# An antibody Fv on the helical face of a sulfurtransferase

The surface covered by this antibody Fv is a mostly helical patch of a sulfurtransferase from Gammaproteobacteria. Nonpolar side chains mingle with charged ones along the helices, and an adjoining loop exposes backbone groups.

Target: MNEQQASTAFDRDGFLNEPADWNETLAASIAQRDGINDLTPAHWKVLLSLREHYQRHHSPPLFRHICYVFEFERHCIEHLFPSQREPWRIAGLPNPGEETKTYM

Starting design: VH: QVQLVQSGAEVKKPGSSVKVSCKASGYTFTYFDINWVRQAPGQGLEWMGRVLPILGKTDYAEKFKKRVTITADKSTSTAYMELSSLRSEDTAVYYCARDSVSINGLAYWGQGTLVTVSS VL: EIVLTQSPDFQSVTPKEKVTITCSANSAVRRIYWYQQKPDQSPKLWVHGTSNLASGVPSRFSGSGSGTDFTLTINSLEAEDAATYYCHHNREGSATFGGGTKVEIK

Predicted structure:
């Protein structure tokens, strides 16, 4: 993807500019850029939970709650993703890093 | 509000197949498993399988896995369960049900579809 | 494969008395879900995560247990509680229901 395409679809931190453009192909593409070559069913449960939670609350959930709900191990995020930032980015949710650009 | 509306009752001959539909509304269809559960007259609940629509990934109970096919049509927000090689003991009410992502229990159920298998 | 065995199959209980329903798994599970079903109705989620009452469920109900042994309790039976109760386990790859416990008013 050239820099022009990255500017129109993603911000400089690799977050999707428009959440409505998200789909499963785009999620896999972002995951590959984040070093995750294969999104397993466990990955998908986390990603879909994040999107559903954000749709209702416009805020991040507690990741331990997601692990608990799906009977994953207590530290499931650390085993599925390098950090908590990747699942947020792969789920196509707004960049939480800027104060004026709130996920709410 | 989440709503699951199933297709109508069916009467079938032994050896034929049946395909029951489950139309979902009030939520993002592709994000949640649709489970299929049946109940023969006077009997308990029996889990048959499920599909995760975004992936088309299915899980089937061992008892049904050779005769059941569960699918999802993302464009119509509809899940389907097809049971083949019907026998009289397949007479049952067939339910679709969606889990709740926050509690992982079957919080939302369709109204049920009676399938009667008779000669 | 997880198998859930409920006990008893059937109870006829005097109003205001305590009802105890057990669900035993053939190997350890993290959580059990309970459903209430009345005749000619779809099941309703009644208890989730072993002990959390679903919305609208009266406080006379409680769920407990861990490992292989789980319990649904009605501490003072009311007429509207007459129903069949099912336990349920859900995990990656599979799910299963117990055989059910029918509760009637004596």
């Amino acid at each position: 993807m050239n820099e022009q395409q990255a500017s129109t679809a993603f911000d400089r931190d690799g977050f999707l500019n428009e959440p409505a453009d998200w789909n499963e192909t785009l999620a896999a593409s972002i995951a590959q850029r984040d070093g995750i070559n294969d999104l397993t069913p466990a990955h998908w449960k986390v990603l879909l939970s994040l999107r559903e939670h954000y749709q209702r609350h416009h805020s991040p959930p507690l990741f331990r709650h997601i692990c608990y709900v799906f009977e994953f191990e207590r530290h499931c995020i650390e085993h599925l993703f390098p950090s908590q930032r990747e699942p947020w980015r792969i789920a196509g949710l707004p960049n939480p890093g800027e104060e004026t650009k709130t996920y709410m | 509000q989440v709503q699951l509306v199933q297709s109508g009752a069916e009467v079938k001959k032994p050896g034929s197949s049946v395909k029951v539909s489950c139309k979902a509304s009030g939520y993002t269809f592709t994000y949640f498993d649709i489970n299929w559960v049946r109940q023969a007259p006077g009997q308990g609940l029996e889990w048959m399988g499920r599909v995760l629509p975004i992936l088309g990934k299915t899980d089937y109970a061992e008892k049904f896995k050779k005769r059941v096919t569960i699918t999802a049509d993302k464009s119509t927000s509809t899940a389907y369960m097809e049971l083949s090689s019907l026998r009289s003991e397949d007479t049952a009410v067939y339910y679709c049900a969606r889990d709740s992502v926050s509690i992982n229990g079957l919080a939302y159920w369709g109204q049920g579809t009676l399938v009667t298998v008779s000669s | 494969e997880i198998v859930l065995t409920q006990s008893p199959d059937f109870q006829s209980v005097t109003p205001k008395e305590k009802v105890t329903i057990t669900c035993s798994a053939n190997s350890a599970v993290r959580r059990i879900y309970w459903y209430q079903q009345k005749p000619d109705q779809s099941p309703k989620l009644w208890v989730h995560g072993t002990s959390n009452l679903a919305s609208g469920v009266p406080s006379r109900f409680s769920g407990s247990g861990s490992g292989t042994d789980f319990t649904l309790t009605i501490n003072s039976l009311e007429a509207e509680d007459a129903a069949t109760y099912y336990c349920h386990h859900n995990r990656e790859g599979s799910a299963t229901f117990g055989g059910g416990t029918k509760v009637e008013i004596k």

Numbering is sequential along each chain. Binder residues carry VH or VL, and unprefixed residues belong to the target. Every structure and outcome here is computed, and none has been tested at the bench. Each design is compared with the baseline, the best design so far.

## CDR-H2 and CDR-L1

Problem 1. What do VH L52M and VL R31I do to the starting design?

Solution. The design is far more likely to bind, by the model, and becomes the baseline. VH Leu52 rests on Leu48, whereas the longer, flexible methionine reaches Pro41, Trp44 and Lys45. VL Ile31 gives up arginine's salt bridge to Glu71 and hydrogen bond to Tyr68, but lies against Tyr68 and Val69 and bonds to Glu71 through its own backbone. Better nonpolar fit may outweigh the lost polar contacts, though neither substitution can be credited alone.

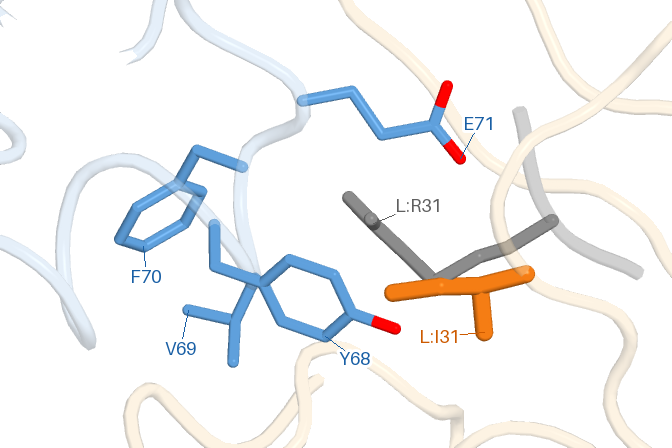
VL R31I beside Tyr68, Val69 and Glu71, with the old side chain gray, the new one orange and target residues blue. Here and below, any dashes link polar atoms that lie close in one sampled model; the text goes by what most predictions agree on, which may be fewer bonds.

Problem 2. How does VL Y33N fare?

Solution. It is predicted to be neutral, and the baseline stands. The tyrosine only grazes Val69 and the asparagine makes no lasting contact, so the ring probably contributes little.

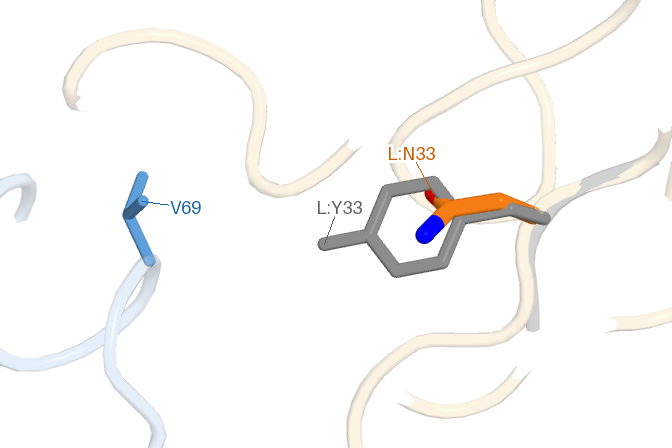
VL Y33N near Val69.

## CDR-H3, CDR-H1 and the light-chain edge

Problem 3. What follows from VH D99Y in CDR-H3?

Solution. The calculation disfavors it. Aspartate just brushes Lys45, and tyrosine finds no steady partner. VL Arg30 loses its hydrogen bond to Tyr68, but that also happens in the neutral design 2. The contacts explain little, although a negative charge near Lys45 may help.

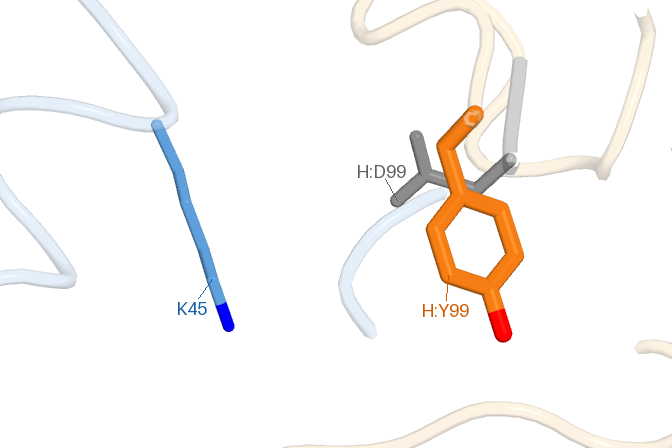
VH D99Y near Lys45.

Problem 4. How do VH Y31T and VL R30K compare with the baseline?

Solution. Together they are predicted to be deleterious. VH Tyr31 spans Leu48, Arg51 and Glu52 and hydrogen-bonds to Arg51, while the short threonine reaches only Leu48. VL Lys30 still engages Tyr68, Glu71 and Phe72. The missing ring is the likelier cause, though it is not tested separately.

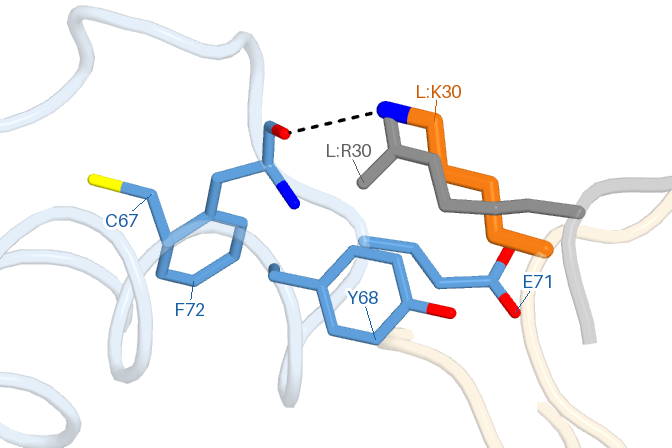
VL R30K with Cys67, Tyr68, Glu71 and Phe72.

Problem 5. What happens with VH S102Y and VH N104P?

Solution. This design is less likely to bind, by the model. VH Ser102 offers a backbone hydrogen bond to His65, whereas tyrosine spreads over Ser49, His53, Pro61, His65 and Ile66. VH Pro104 still touches Val69 but loses asparagine's hydrogen bond to that residue's backbone and its contact with Phe70. Proline, rigid and unable to donate a hydrogen bond, may cancel any gain from the ring.

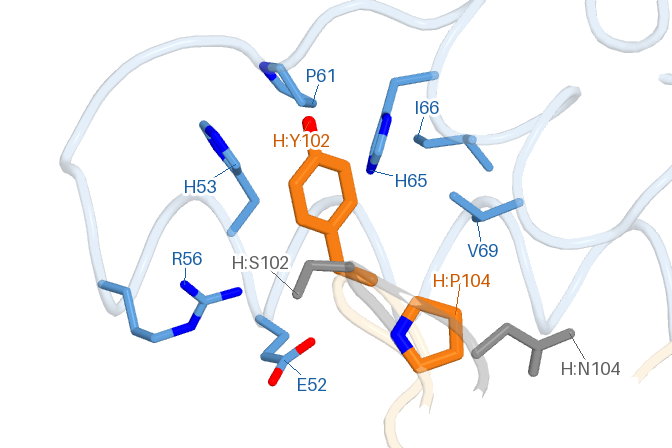
VH S102Y and VH N104P with His53, Pro61, His65, Ile66 and Val69.

Problem 6. What about VH I103R with VH N104H?

Solution. The pair is strongly disfavored by the calculation. In the baseline, VH Ile103 skims Val69 and VH Asn104 sits against Val69 and Phe70. The variant cannot be placed reliably, so its contacts are unknown. Larger side chains may crowd this spot.

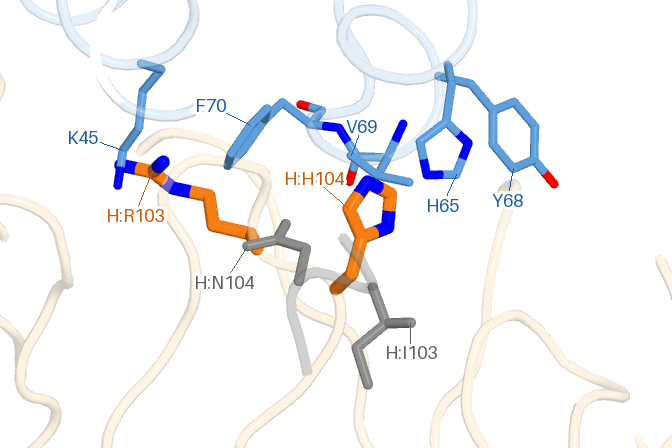
VH I103R and VH N104H, laid onto the earlier design's pose, near Lys45, His65, Tyr68, Val69 and Phe70.

## The Trp44 and Glu71 flanks

Problem 7. What is the effect of VH L55Q with VL R30P?

Solution. It is predicted to be strongly deleterious, and no dependable binding mode emerges. Glutamine puts a polar group where VH Leu55 covers Pro41 and Trp44. Proline removes the hydrogen bonds from VL Arg30 to the backbone of Tyr68 and Phe72 and may distort CDR-L1. Either could be responsible.

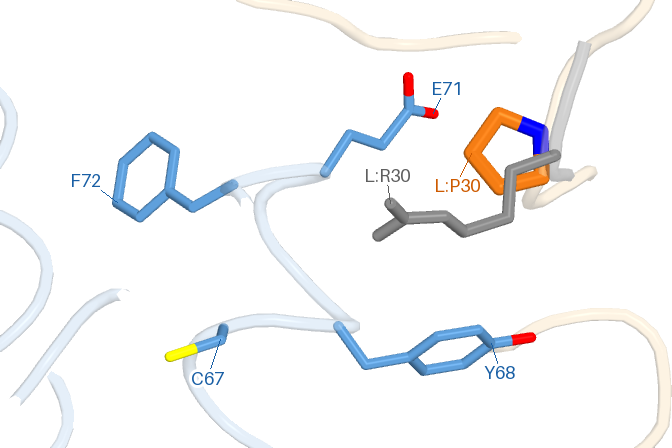
VL R30P with Cys67, Tyr68, Glu71 and Phe72.

Problem 8. How does the design with VH I54F and VL I31M fare?

Solution. It is far less likely to bind, by the model, and its position on the target is uncertain. VH Ile54 fits against Glu24, Trp44 and Leu48, and VL Ile31 against Tyr68 and Val69. One or both sites may prefer a compact, branched side chain.

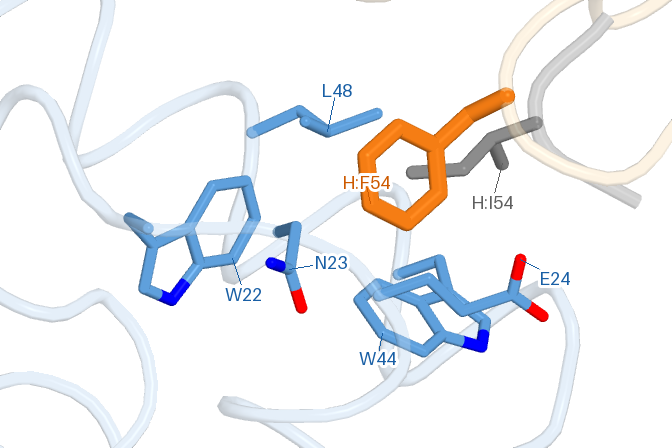
VH I54F with Trp22, Glu24, Trp44 and Leu48.

Problem 9. What do VH G56K and VL I31K do?

Solution. The calculation strongly disfavors them and gives no trustworthy complex. VH Gly56 has no regular target contact, but its flexibility may serve CDR-H2. VL Lys31 brings a charge to isoleucine's place beside Tyr68 and Val69. Their effects cannot be separated.

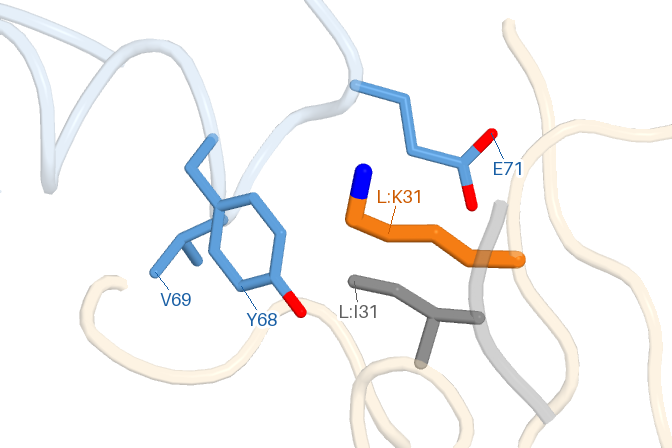
VL I31K with Tyr68, Val69 and Glu71.

Problem 10. What comes of VL H89E in CDR-L3?

Solution. It is predicted to be deleterious. Histidine lightly touches Glu71, while glutamate makes no stable contact. Nearby, the hydrogen bonds from VL Arg30 to Tyr68 and from VL Ile31 to Glu71 disappear. Repulsion between the glutamates may loosen this edge.

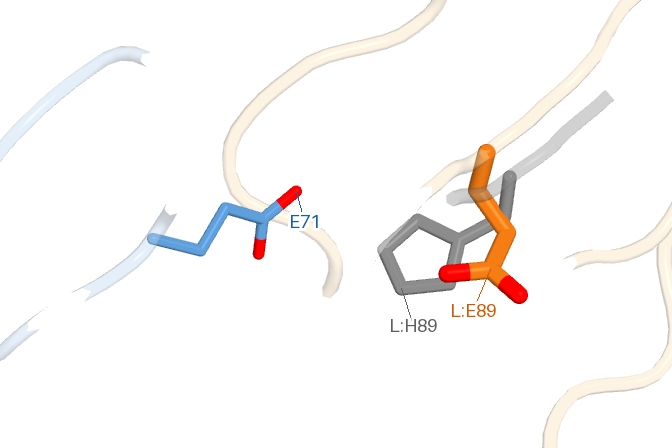
VL H89E near Glu71.

## The Glu52 helix and its surroundings

Problem 11. How do VH F32H and VH S102L compare with the baseline?

Solution. They are favored by the calculation, and both enter the baseline. VH His32 lies against Glu52 as phenylalanine does. VH Leu102 trades serine's backbone bond to His65 for packing with Glu52, His53 and Arg56, and VH Val101 gains contacts with Leu48 and Ser49. Fuller coverage of the helix is a plausible reason, but the credit belongs to the pair.

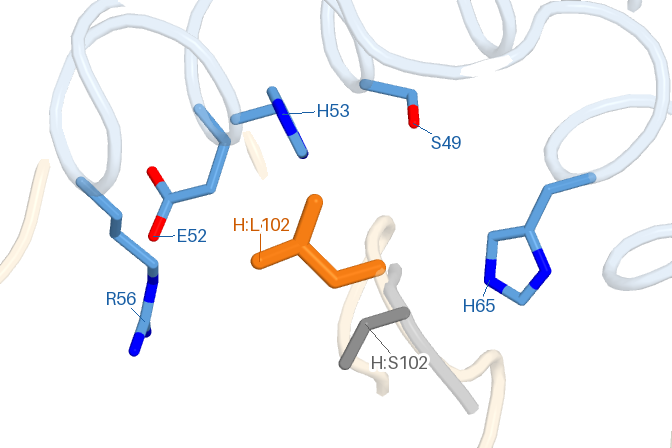
VH S102L with Ser49, Glu52, His53, Arg56 and His65.

Problem 12. What does VL R30F do?

Solution. The design is about as likely to bind, by the model, so arginine stays. Phenylalanine loses the hydrogen bonds to the backbone of Cys67, Tyr68 and Phe72, yet still leans on Tyr68 and Glu71. Those bonds appear dispensable.

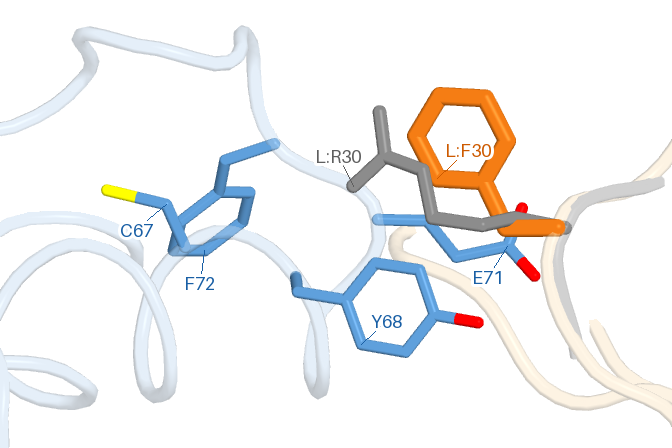
VL R30F with Cys67, Tyr68, Glu71 and Phe72.

Problem 13. What is the effect of VH V101L?

Solution. It is predicted to be beneficial and is carried forward. Valine touches Leu48, Ser49, Glu52 and Phe70, while leucine settles on Glu52 and His53. Its neighbors adjust: VH Tyr31 gains packing with Glu52, VH His32 hydrogen-bonds to that glutamate, and VH Leu102 leaves Glu52 and Arg56 for Pro61. The benefit may come from this reseating of the loops.

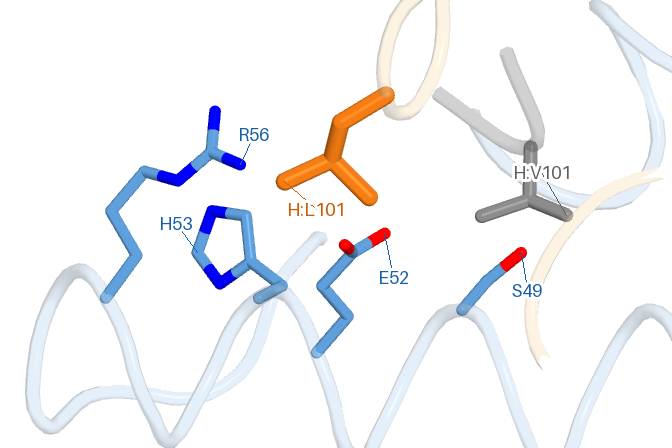
VH V101L, with the old binder laid onto the new pose, beside Ser49, Glu52, His53 and Arg56.

## The Val69 patch and Lys45

Problem 14. How does VH N104S fare?

Solution. It is strongly disfavored by the calculation. Serine keeps contact with Phe70 but loses both the packing and the hydrogen bond at Val69. VH Tyr31 and VH His32 also lose packing with Glu52, and VH Leu101 with His53. Asparagine's longer reach probably helps seat the heavy chain.

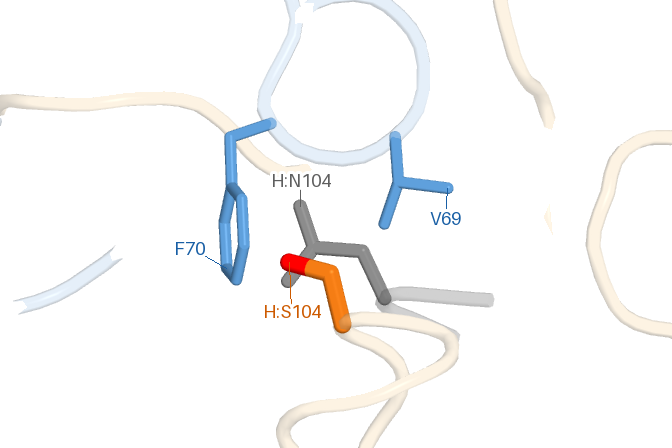
VH N104S with Val69 and Phe70.

Problem 15. What follows from reversing a charge with VL R30E?

Solution. The substitution is predicted to be neutral and is not kept. Glutamate stays against Glu71 but drops arginine's contacts with Cys67, Tyr68 and Phe72. VH Asn104 also loses its hydrogen bond to Val69, which suggests that this bond alone does not explain design 14.

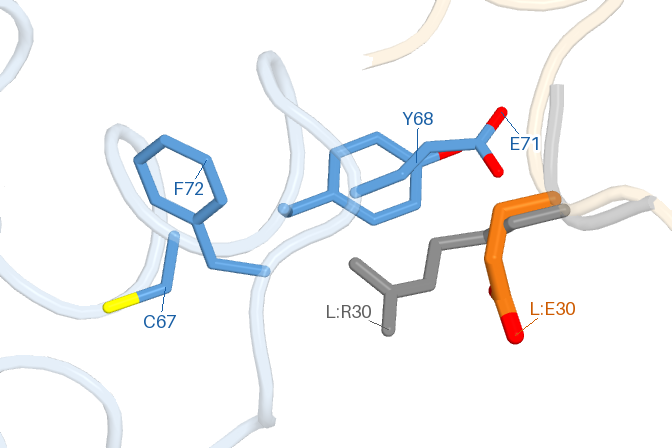
VL R30E with Cys67, Tyr68, Glu71 and Phe72.

Problem 16. What happens with VH D33F in CDR-H1?

Solution. The design is less likely to bind, by the model. Phenylalanine rests against Lys45 but cannot replace aspartate's salt bridge, and VH Tyr31 loses its hold on Arg51 and Glu52. Lost charge pairing, added bulk or both may be at fault.

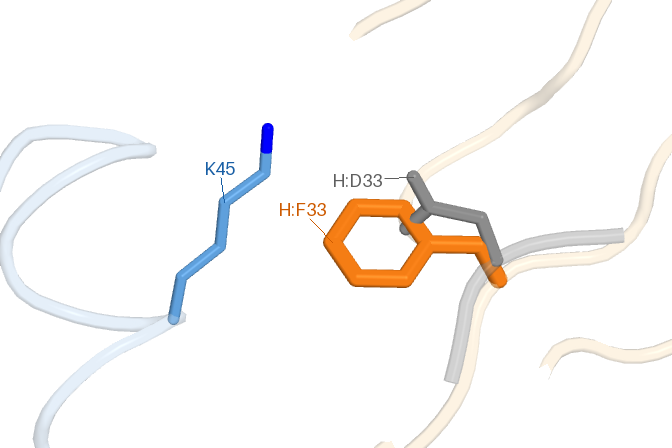
VH D33F beside Lys45.

## The whole interface

The best design is design 13, which carries VH F32H, VH L52M, VH V101L, VH S102L and VL R31I. By the model, it is far more likely to bind than the start, and its interface is predicted with confidence.

Final design: VH: QVQLVQSGAEVKKPGSSVKVSCKASGYTFTYHDINWVRQAPGQGLEWMGRVMPILGKTDYAEKFKKRVTITADKSTSTAYMELSSLRSEDTAVYYCARDSLLINGLAYWGQGTLVTVSS VL: EIVLTQSPDFQSVTPKEKVTITCSANSAVRIIYWYQQKPDQSPKLWVHGTSNLASGVPSRFSGSGSGTDFTLTINSLEAEDAATYYCHHNREGSATFGGGTKVEIK

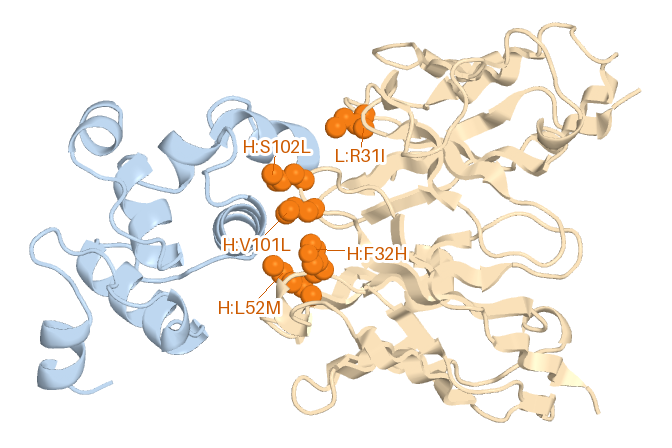
The final complex, with the target pale blue, the binder pale orange and side chains that differ from the start as orange spheres.

The predictions favor aliphatic side chains across much of this surface. VH Met52, VH Ile54 and VH Leu55 cover the patch around Pro41, Trp44 and Leu48. VH Leu101 and VH Leu102 meet His53 and its neighbors, and VL Ile31 sits on Tyr68 and Val69. Of these, only VH Leu101 is supported by a single substitution.

They also favor well-placed polar partners: VH Asp33 opposite Lys45, VH Asn104 against Val69 and Phe70, and, less certainly, VH Tyr31 and VH His32 at Arg51 and Glu52. VL position 30 is tolerant, accepting phenylalanine or glutamate despite arginine's hydrogen bonds, and VL position 33 accepts asparagine.

The calculations argue against shortening VH Asn104 to serine, replacing VH Asp33 or VH Asp99 with an aromatic ring, and placing an acid at VL position 89 near Glu71. Paired substitutions further suggest caution with proline in the contact loops, and with added bulk, polarity or charge at the nonpolar contacts of CDR-H2 and CDR-L1.